# Designing a minibinder against a bacterial DNA-binding protein

The target is a bacterial DNA-binding protein: MPQKNQPAIADALNALLADSFALYLKTKNYHWHVQGPHFRSLHLLFDEQAAQILATTDLIAERVRKNGATTLRSIGDIGRHQSIKDDDKAGVDADTMVRTLAKDNETLLERLHEAKDAAEADGDIATSGLVDGWADETQQRIWFLKATEGY

Starting binder: MDYSKLNIEGLTALRKEVRYLLRFDKGLSEKERKELKAIMRLAVRLKIYKRANLNMSPEEQKERRREFERNQ

Modelled complex:
């Protein structure tokens, strides 16, 4: 049976969750495949950033449940809701990986702004507060990636 | 007003304008505040809907559209 109305914050959190999982896997992909003169620093940076993203996912999903809504159930659900593009190409160079991840983290930051606005409209102060911390972490990831560009 | 005609960029601009009003316009009545919150919820939902769903079949897209319309 089709789902009944869900609050806008649940829809925003499910979109954020999909992009968080997509970005996690993409960051791990680049962690596994990066090569070049900056290998160790990028290998470690990507692993650290992927772990930070993964750590948010349970909290995001459980905020959906705490709002009385259902959340994503599968890799297929993630794929249907994600807005960050996968990258299946072989041989992506390190400079491209860094630039792509910076852009993707900016996309995730936009999902966080949407979630913040929906949380405040719906009166969900707990989600609004959590989003502040996640936005700060995302801006730090962008900072480190952009500072790495041009090497 | 039919916000469903806005593209994603227009919905982003709408969301930012509504956020600015909700945060900074001290002259809003409770009725106006409630209306702006409803507009915000719709703008967020329309952006989610319009972002197109990678890997969805035509049948899945049709069902998603029906769910969206039902939840409004």
């Amino acid at each position: 049976m089709p789902q009944k109305n869900q609050p806008a914050i649940a829809d925003a959190l499910n979109a954020l969750l999909a992009d968080s999982f997509a970005l996690y896997l993409k960051t791990k992909n680049y962690h596994w495949h990066v090569q070049g003169p900056h290998f160790r620093s990028l290998h470690l940076l990507f692993d650290e950033q992927a772990a930070q993203i993964l750590a948010t996912t349970d909290l995001i999903a459980e905020r959906v449940r705490k709002n009385g809504a259902t959340t994503l159930r599968s890799i297929g659900d993630i794929g249907r809701h994600q807005s960050i593009k996968d990258d299946d190409k072989a041989g992506v160079d390190a400079d491209t990986m860094v630039r792509t991840l910076a852009k993707d983290n900016e996309t995730l930051l936009e999902r966080l702004h949407e979630a913040k606005d929906a949380a405040e409209a719906d009166g969900d102060i707990a989600t609004s507060g959590l989003v502040d911390g996640w936005a700060d972490e995302t801006q730090q990831r962008i900072w480190f990636l952009k500072a790495t560009e041009g090497y | 007003m039919d916000y469903s005609k806005l593209n994603i960029e227009g919905l982003t601009a709408l969301r930012k304008e509504v956020r600015y009003l909700l945060r900074f316009d001290k002259g809003l009545s409770e009725k106006e505040r409630k209306e702006l919150k409803a507009i915000m919820r719709l703008a967020v939902r329309l952006k989610i809907y319009k972002r197109a769903n990678l890997n969805m079949s035509p049948e899945e897209q049709k069902e998603r559209r029906r769910e969206f319309e039902r939840n409004q």

All structures and outcomes here come from computational prediction, not from measurement.

## Step 1

What does changing the binder's valine 44 to alanine, asparagine 55 to aspartate and arginine 64 to lysine do to binding?

Prediction: It greatly impairs binding, so the starting design remains the reference, the best design so far. Originally, Val44 rests against target Ala118, Asn55 grazes target Gly79 and Arg64 hydrogen-bonds to target His81. The variant cannot be placed reliably on the target, so its contacts cannot explain the loss.

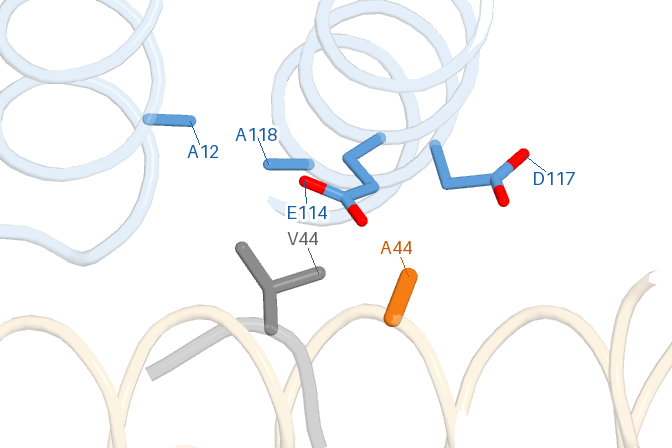
Valine 44 (gray) to alanine (orange), with target Ala12, Glu114, Asp117 and Ala118 in blue. Dashes in these pictures mark polar contacts in a single prediction; a bond that most other predictions lack is treated as absent in the text.

## Step 2

Is binding gained or reduced with threonine 12 to glutamine, arginine 15 to methionine and arginine 45 to phenylalanine?

Prediction: Reduced. Binder position 12 contributes little contact either way, and position 15 loses its salt bridges to target Glu110 and Asp117. Position 45 gives up the target's Asp11 salt bridge, Gln6 backbone hydrogen bond and Ala8 packing, touching Pro2 instead. Losing charge pairing at both sites may be the cause.

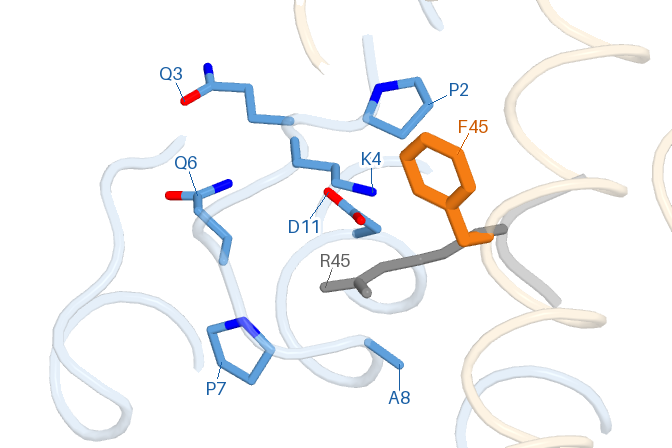
Arginine 45 to phenylalanine, with target Pro2, Gln6, Ala8 and Asp11.

## Step 3

Does arginine 15 to methionine alone strengthen or weaken the complex?

Prediction: It does neither. Met15 still lies against target Glu114, and the lost salt bridges appear dispensable. The loss in step 2 therefore probably involves the other substitutions.

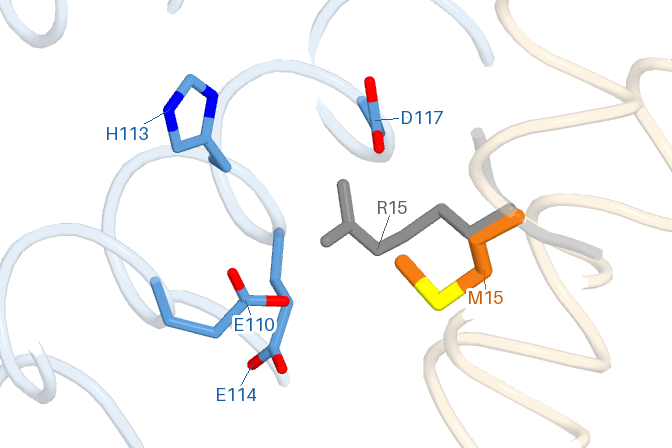
Arginine 15 to methionine, with target Glu110, Glu114 and Asp117.

## Step 4

Would glutamate 30 to lysine strengthen the binder's grip?

Prediction: No, binding stays roughly where it is. Neither side chain makes lasting contact with the target, which probably explains why the charge reversal is tolerated.

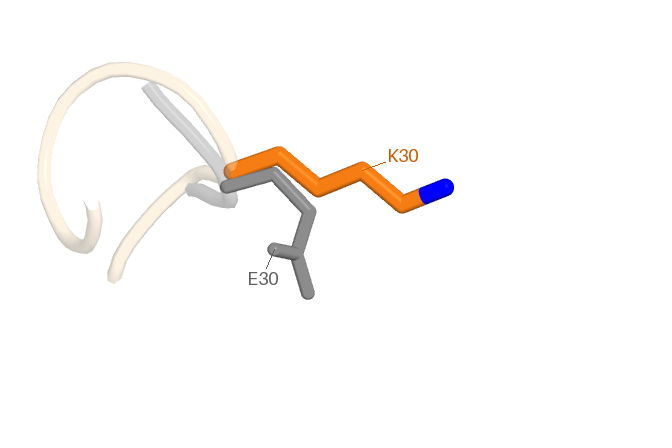
Glutamate 30 to lysine, with no target residue close enough to draw.

## Step 5

Do arginine 41 to lysine, leucine 54 to methionine and glutamate 60 to arginine affect binding at all?

Prediction: Not really, the combination is neutral. Lys41 keeps the positive charge and the salt bridge to target Asp122, while position 54 stays off the interface. Binder positions 56 and 60 lose contact with target Arg80, and binder Tyr49 picks up target Met1.

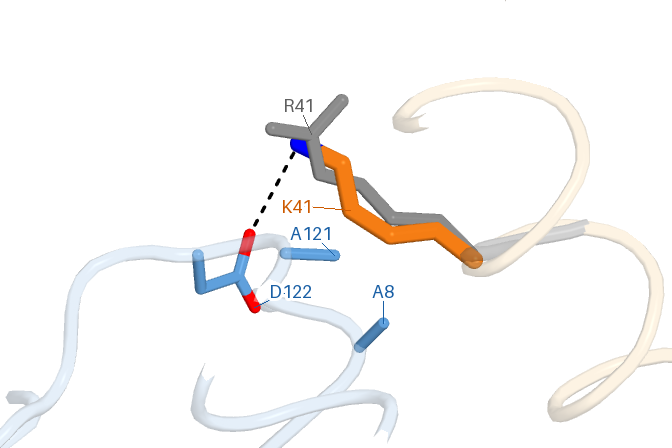
Arginine 41 to lysine, with target Ala8, Ala121 and Asp122.

## Step 6

What happens to binding with arginine 15 to methionine, glutamate 30 to lysine and isoleucine 48 to valine?

Prediction: Binding is enhanced, and all three substitutions enter the reference. Val48 touches target Asp11 and Ala15 as isoleucine does, while binder Arg51 and Ala52 gain contact with target Ser83 and His81, respectively. The first two substitutions are neutral alone, suggesting that the smaller valine lets its helix settle closer, though a joint effect remains possible.

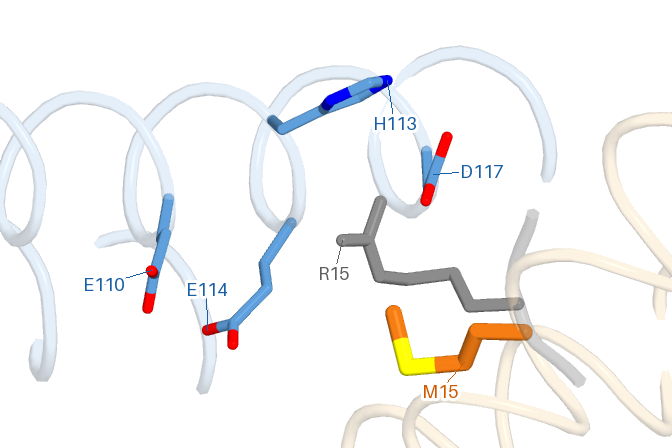
Arginine 15 to methionine, with target Glu110, His113, Glu114 and Asp117.

## Step 7

Is binding gained or reduced with lysine 37 to glutamate, lysine 47 to valine and phenylalanine 68 to threonine?

Prediction: Neither; it is essentially unchanged. Position 37 still touches target Ala121. Position 47 loses its salt bridge to target Glu114 but also removes a positive charge near target Arg111, and Thr68 hydrogen-bonds to the backbone of target Met1. These effects may offset one another.

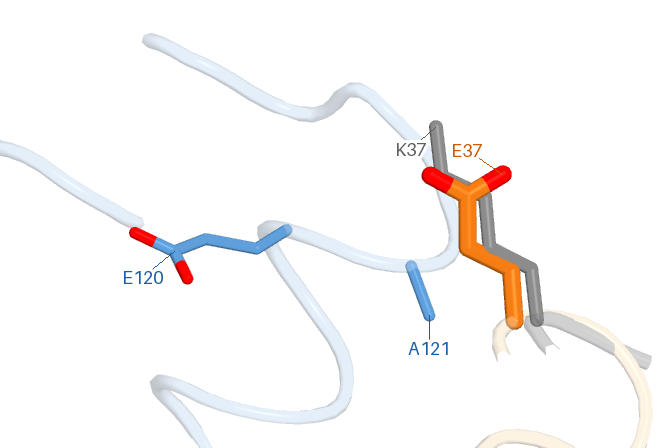
Lysine 37 to glutamate, with target Glu120 and Ala121.

## Step 8

Does arginine 64 to asparagine strengthen or weaken the complex?

Prediction: It strengthens it, and Asn64 joins the reference. Arg64 by now only brushes target His81, and Asn64 makes no lasting contact. Binder Glu60 regains its salt bridge to target Arg80, while binder Asn55 loses a hydrogen bond to that residue's backbone. Removing a positive charge may favor the bridge, but step 5 loses it without net cost, so the explanation is incomplete.

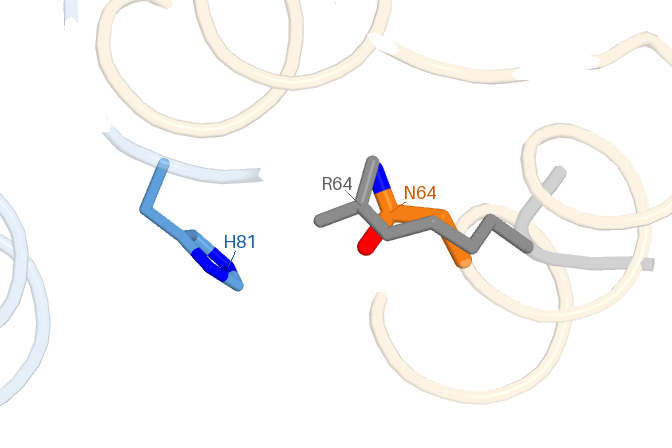
Arginine 64 to asparagine, with target His81.

## Step 9

Would valine 44 to isoleucine tighten the binder's grip?

Prediction: No, binding stays about the same. Ile44 keeps contact with target Ala8 and Ala118 and also reaches Asp117, which binder Met15 stops touching. The extra carbon seems merely to trade contacts.

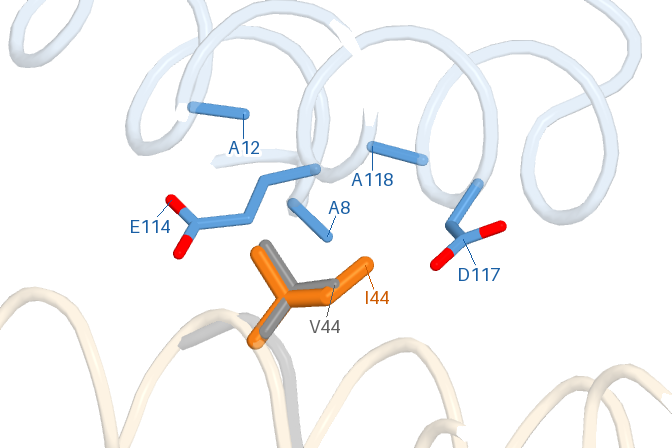
Valine 44 to isoleucine, with target Ala8, Asp117 and Ala118.

## Step 10

Does arginine 41 to glutamate do anything to binding?

Prediction: Not really, it is neutral. The salt bridge to target Asp122 gives way to neighboring negative charges, and the hydrogen bond to target Ala121's backbone disappears. Glu41 does lie against target Ala8 and Ala121, so packing may matter more here than charge.

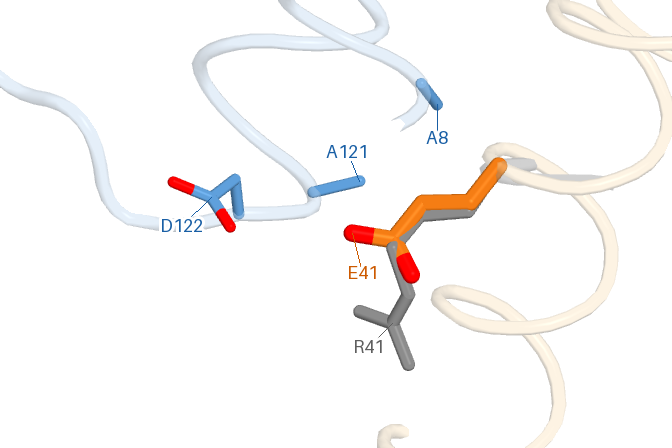
Arginine 41 to glutamate, with target Ala8, Ala121 and Asp122.

## Step 11

What do arginine 41 to tyrosine, valine 48 to methionine and arginine 70 to glutamate do to binding?

Prediction: They impair it. Tyr41 touches target Asp122 without a salt bridge, Met48 leaves target Ala15 for Ala12 and Glu114, and position 70 remains peripheral. Binder Arg51 also loses target Ser83. Bulkier shapes may shift the helix, though no single substitution can be blamed.

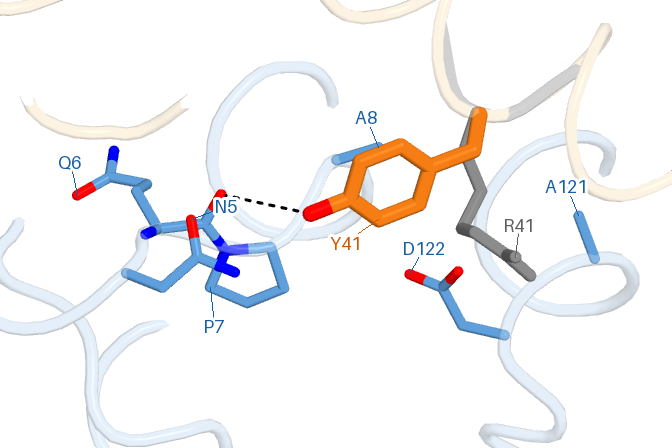
Arginine 41 to tyrosine, with target Gln6, Pro7, Ala8 and Asp122.

## Step 12

Is binding gained or reduced with methionine 56 to arginine?

Prediction: Reduced. Methionine offers target Arg80 an uncharged surface. Arg56 keeps that contact and adds a backbone hydrogen bond, but brings positive charges together, and binder Glu60 loses its salt bridge to Arg80. Repulsion plausibly outweighs the new bond.

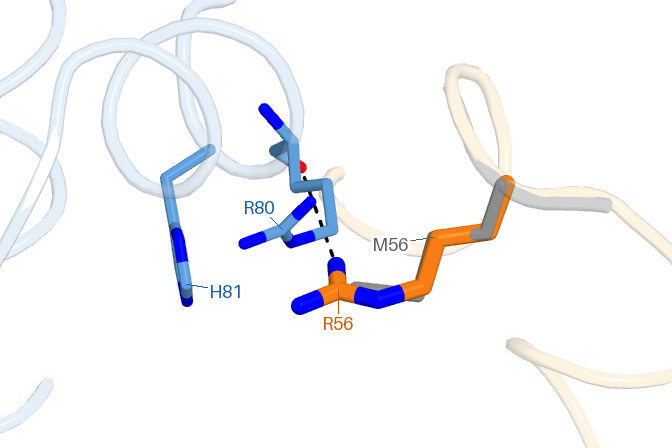
Methionine 56 to arginine, with target Arg80 and His81.

## Step 13

Do alanine 13 to serine, methionine 40 to leucine and valine 48 to isoleucine strengthen or weaken the complex?

Prediction: They weaken it. Position 13 stays off the interface, Leu40 keeps target Asp117 but loses Ala121, and Ile48 trades target Ala15 for Ala12. Binder Met15 and Arg19 also lose packing against Asp117. This fits a preference for valine at 48, although Leu40 could equally be responsible.

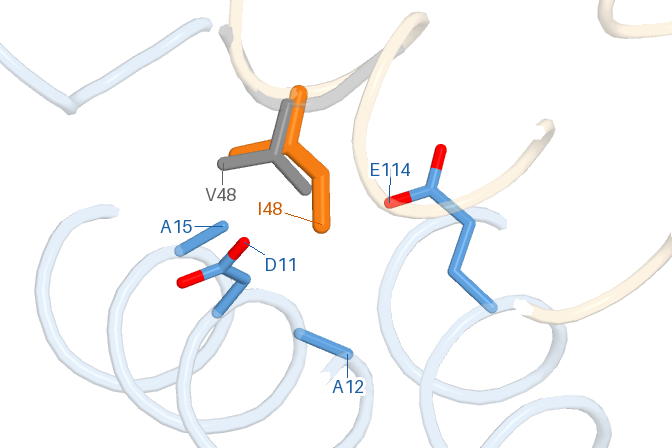
Valine 48 to isoleucine, with target Asp11, Ala12 and Ala15.

## Step 14

Would arginine 51 to glutamine, alanine 52 to leucine and glutamate 60 to phenylalanine strengthen the grip?

Prediction: No, they weaken it greatly. Positions 51 and 60 lose their salt bridges to target Glu114 and Arg80, respectively. The larger Leu52 reaches target Arg80 as well as His81, while binder Val48 loses target Ala15. Lost charge pairing and added bulk may both contribute.

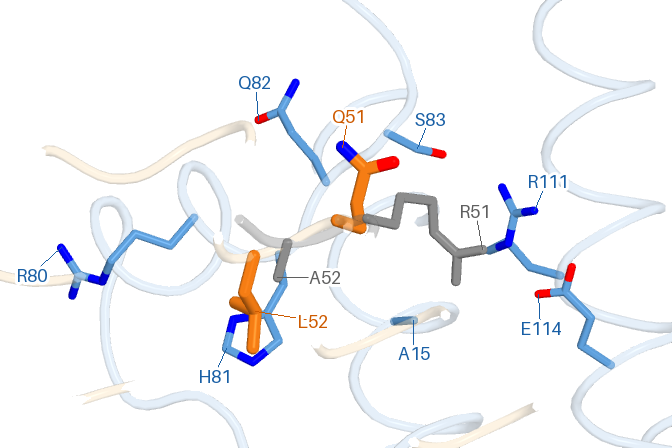
Arginine 51 to glutamine and alanine 52 to leucine, with target Arg80, His81, Ser83 and Glu114.

## Step 15

Does arginine 41 to glutamine affect binding at all?

Prediction: Not appreciably. Gln41 replaces the salt bridge to target Asp122 with a hydrogen bond, still touching target Ala8 and bonding to Ala121's backbone. Positive charge again seems optional here.

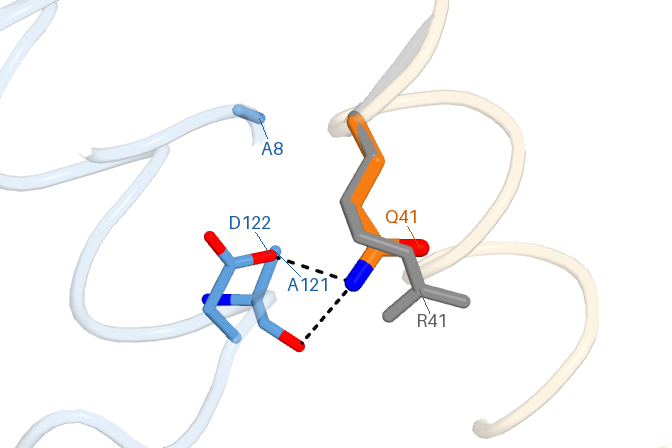
Arginine 41 to glutamine, with target Ala8, Ala121 and Asp122.

## Step 16

What does lysine 37 to alanine do to binding?

Prediction: It leaves binding about the same. Alanine still touches target Ala121, suggesting that lysine's length and charge add little.

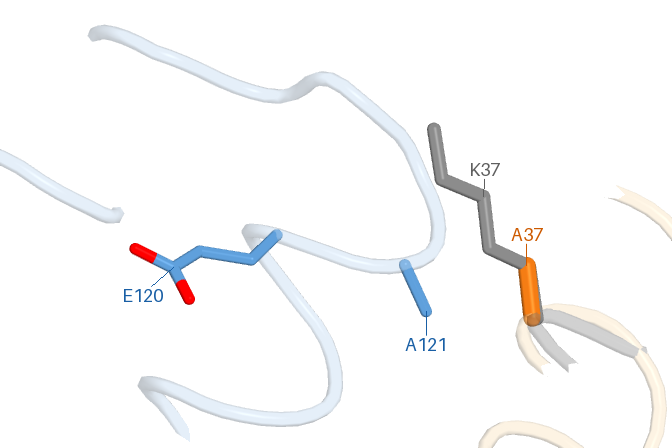
Lysine 37 to alanine, with target Glu120 and Ala121.

## Step 17

Is binding gained or reduced with asparagine 55 to glutamate?

Prediction: Reduced. Asn55 hydrogen-bonds to the target backbone at Gly79 and Gln82 and rests against Arg80. Glu55 exchanges all this for a salt bridge to target Lys85. The shorter amide, which can donate hydrogen bonds as well as accept them, probably suits this backbone better.

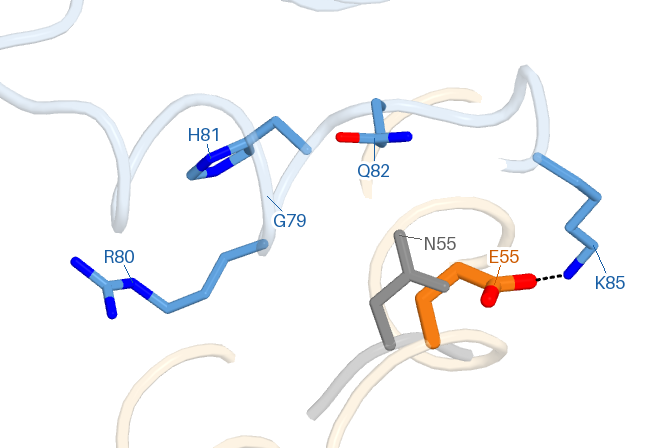
Asparagine 55 to glutamate, with target Gly79, Arg80, Gln82 and Lys85.

## What this target wants

The best design comes from step 8 and is predicted to bind far better than the start. It carries arginine 15 to methionine, glutamate 30 to lysine, isoleucine 48 to valine and arginine 64 to asparagine.

Final binder: MDYSKLNIEGLTALMKEVRYLLRFDKGLSKKERKELKAIMRLAVRLKVYKRANLNMSPEEQKENRREFERNQ

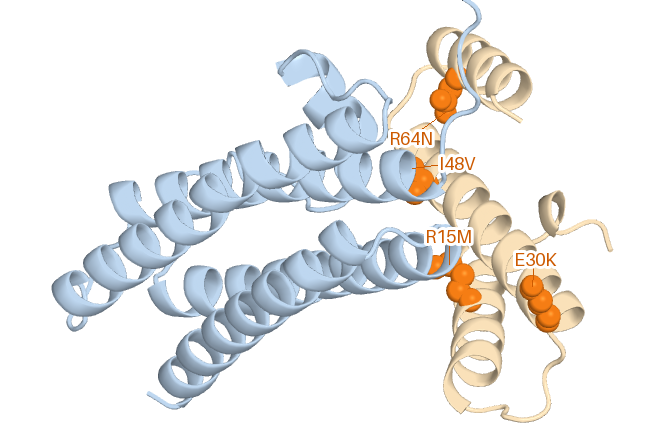
The final complex, with the target pale blue, the binder pale orange and side chains that differ from the start as orange spheres.

The binder's second helix carries most of the modelled interface. The predictions favor modest nonpolar side chains against the target's alanine-rich surface: Met40, valine or isoleucine at 44, and Val48, with a small Ala52 beside target His81.

Around these, they favor keeping binder Arg45, Arg51 and Glu60 paired with target Asp11, Glu114 and Arg80, respectively, although none of those binder residues is substituted alone. Near target Arg80, they prefer a short amide at binder position 55, uncharged methionine at 56 and asparagine over arginine at 64. Binder positions 15, 30, 37 and 41 tolerate changes of charge.

The predictions argue against glutamate at 55 and arginine at 56. Less certainly, because the evidence comes from combined substitutions, they also discourage alanine at 44, extra bulk at 48 or 52, and aromatic rings at 41, 45 or 60.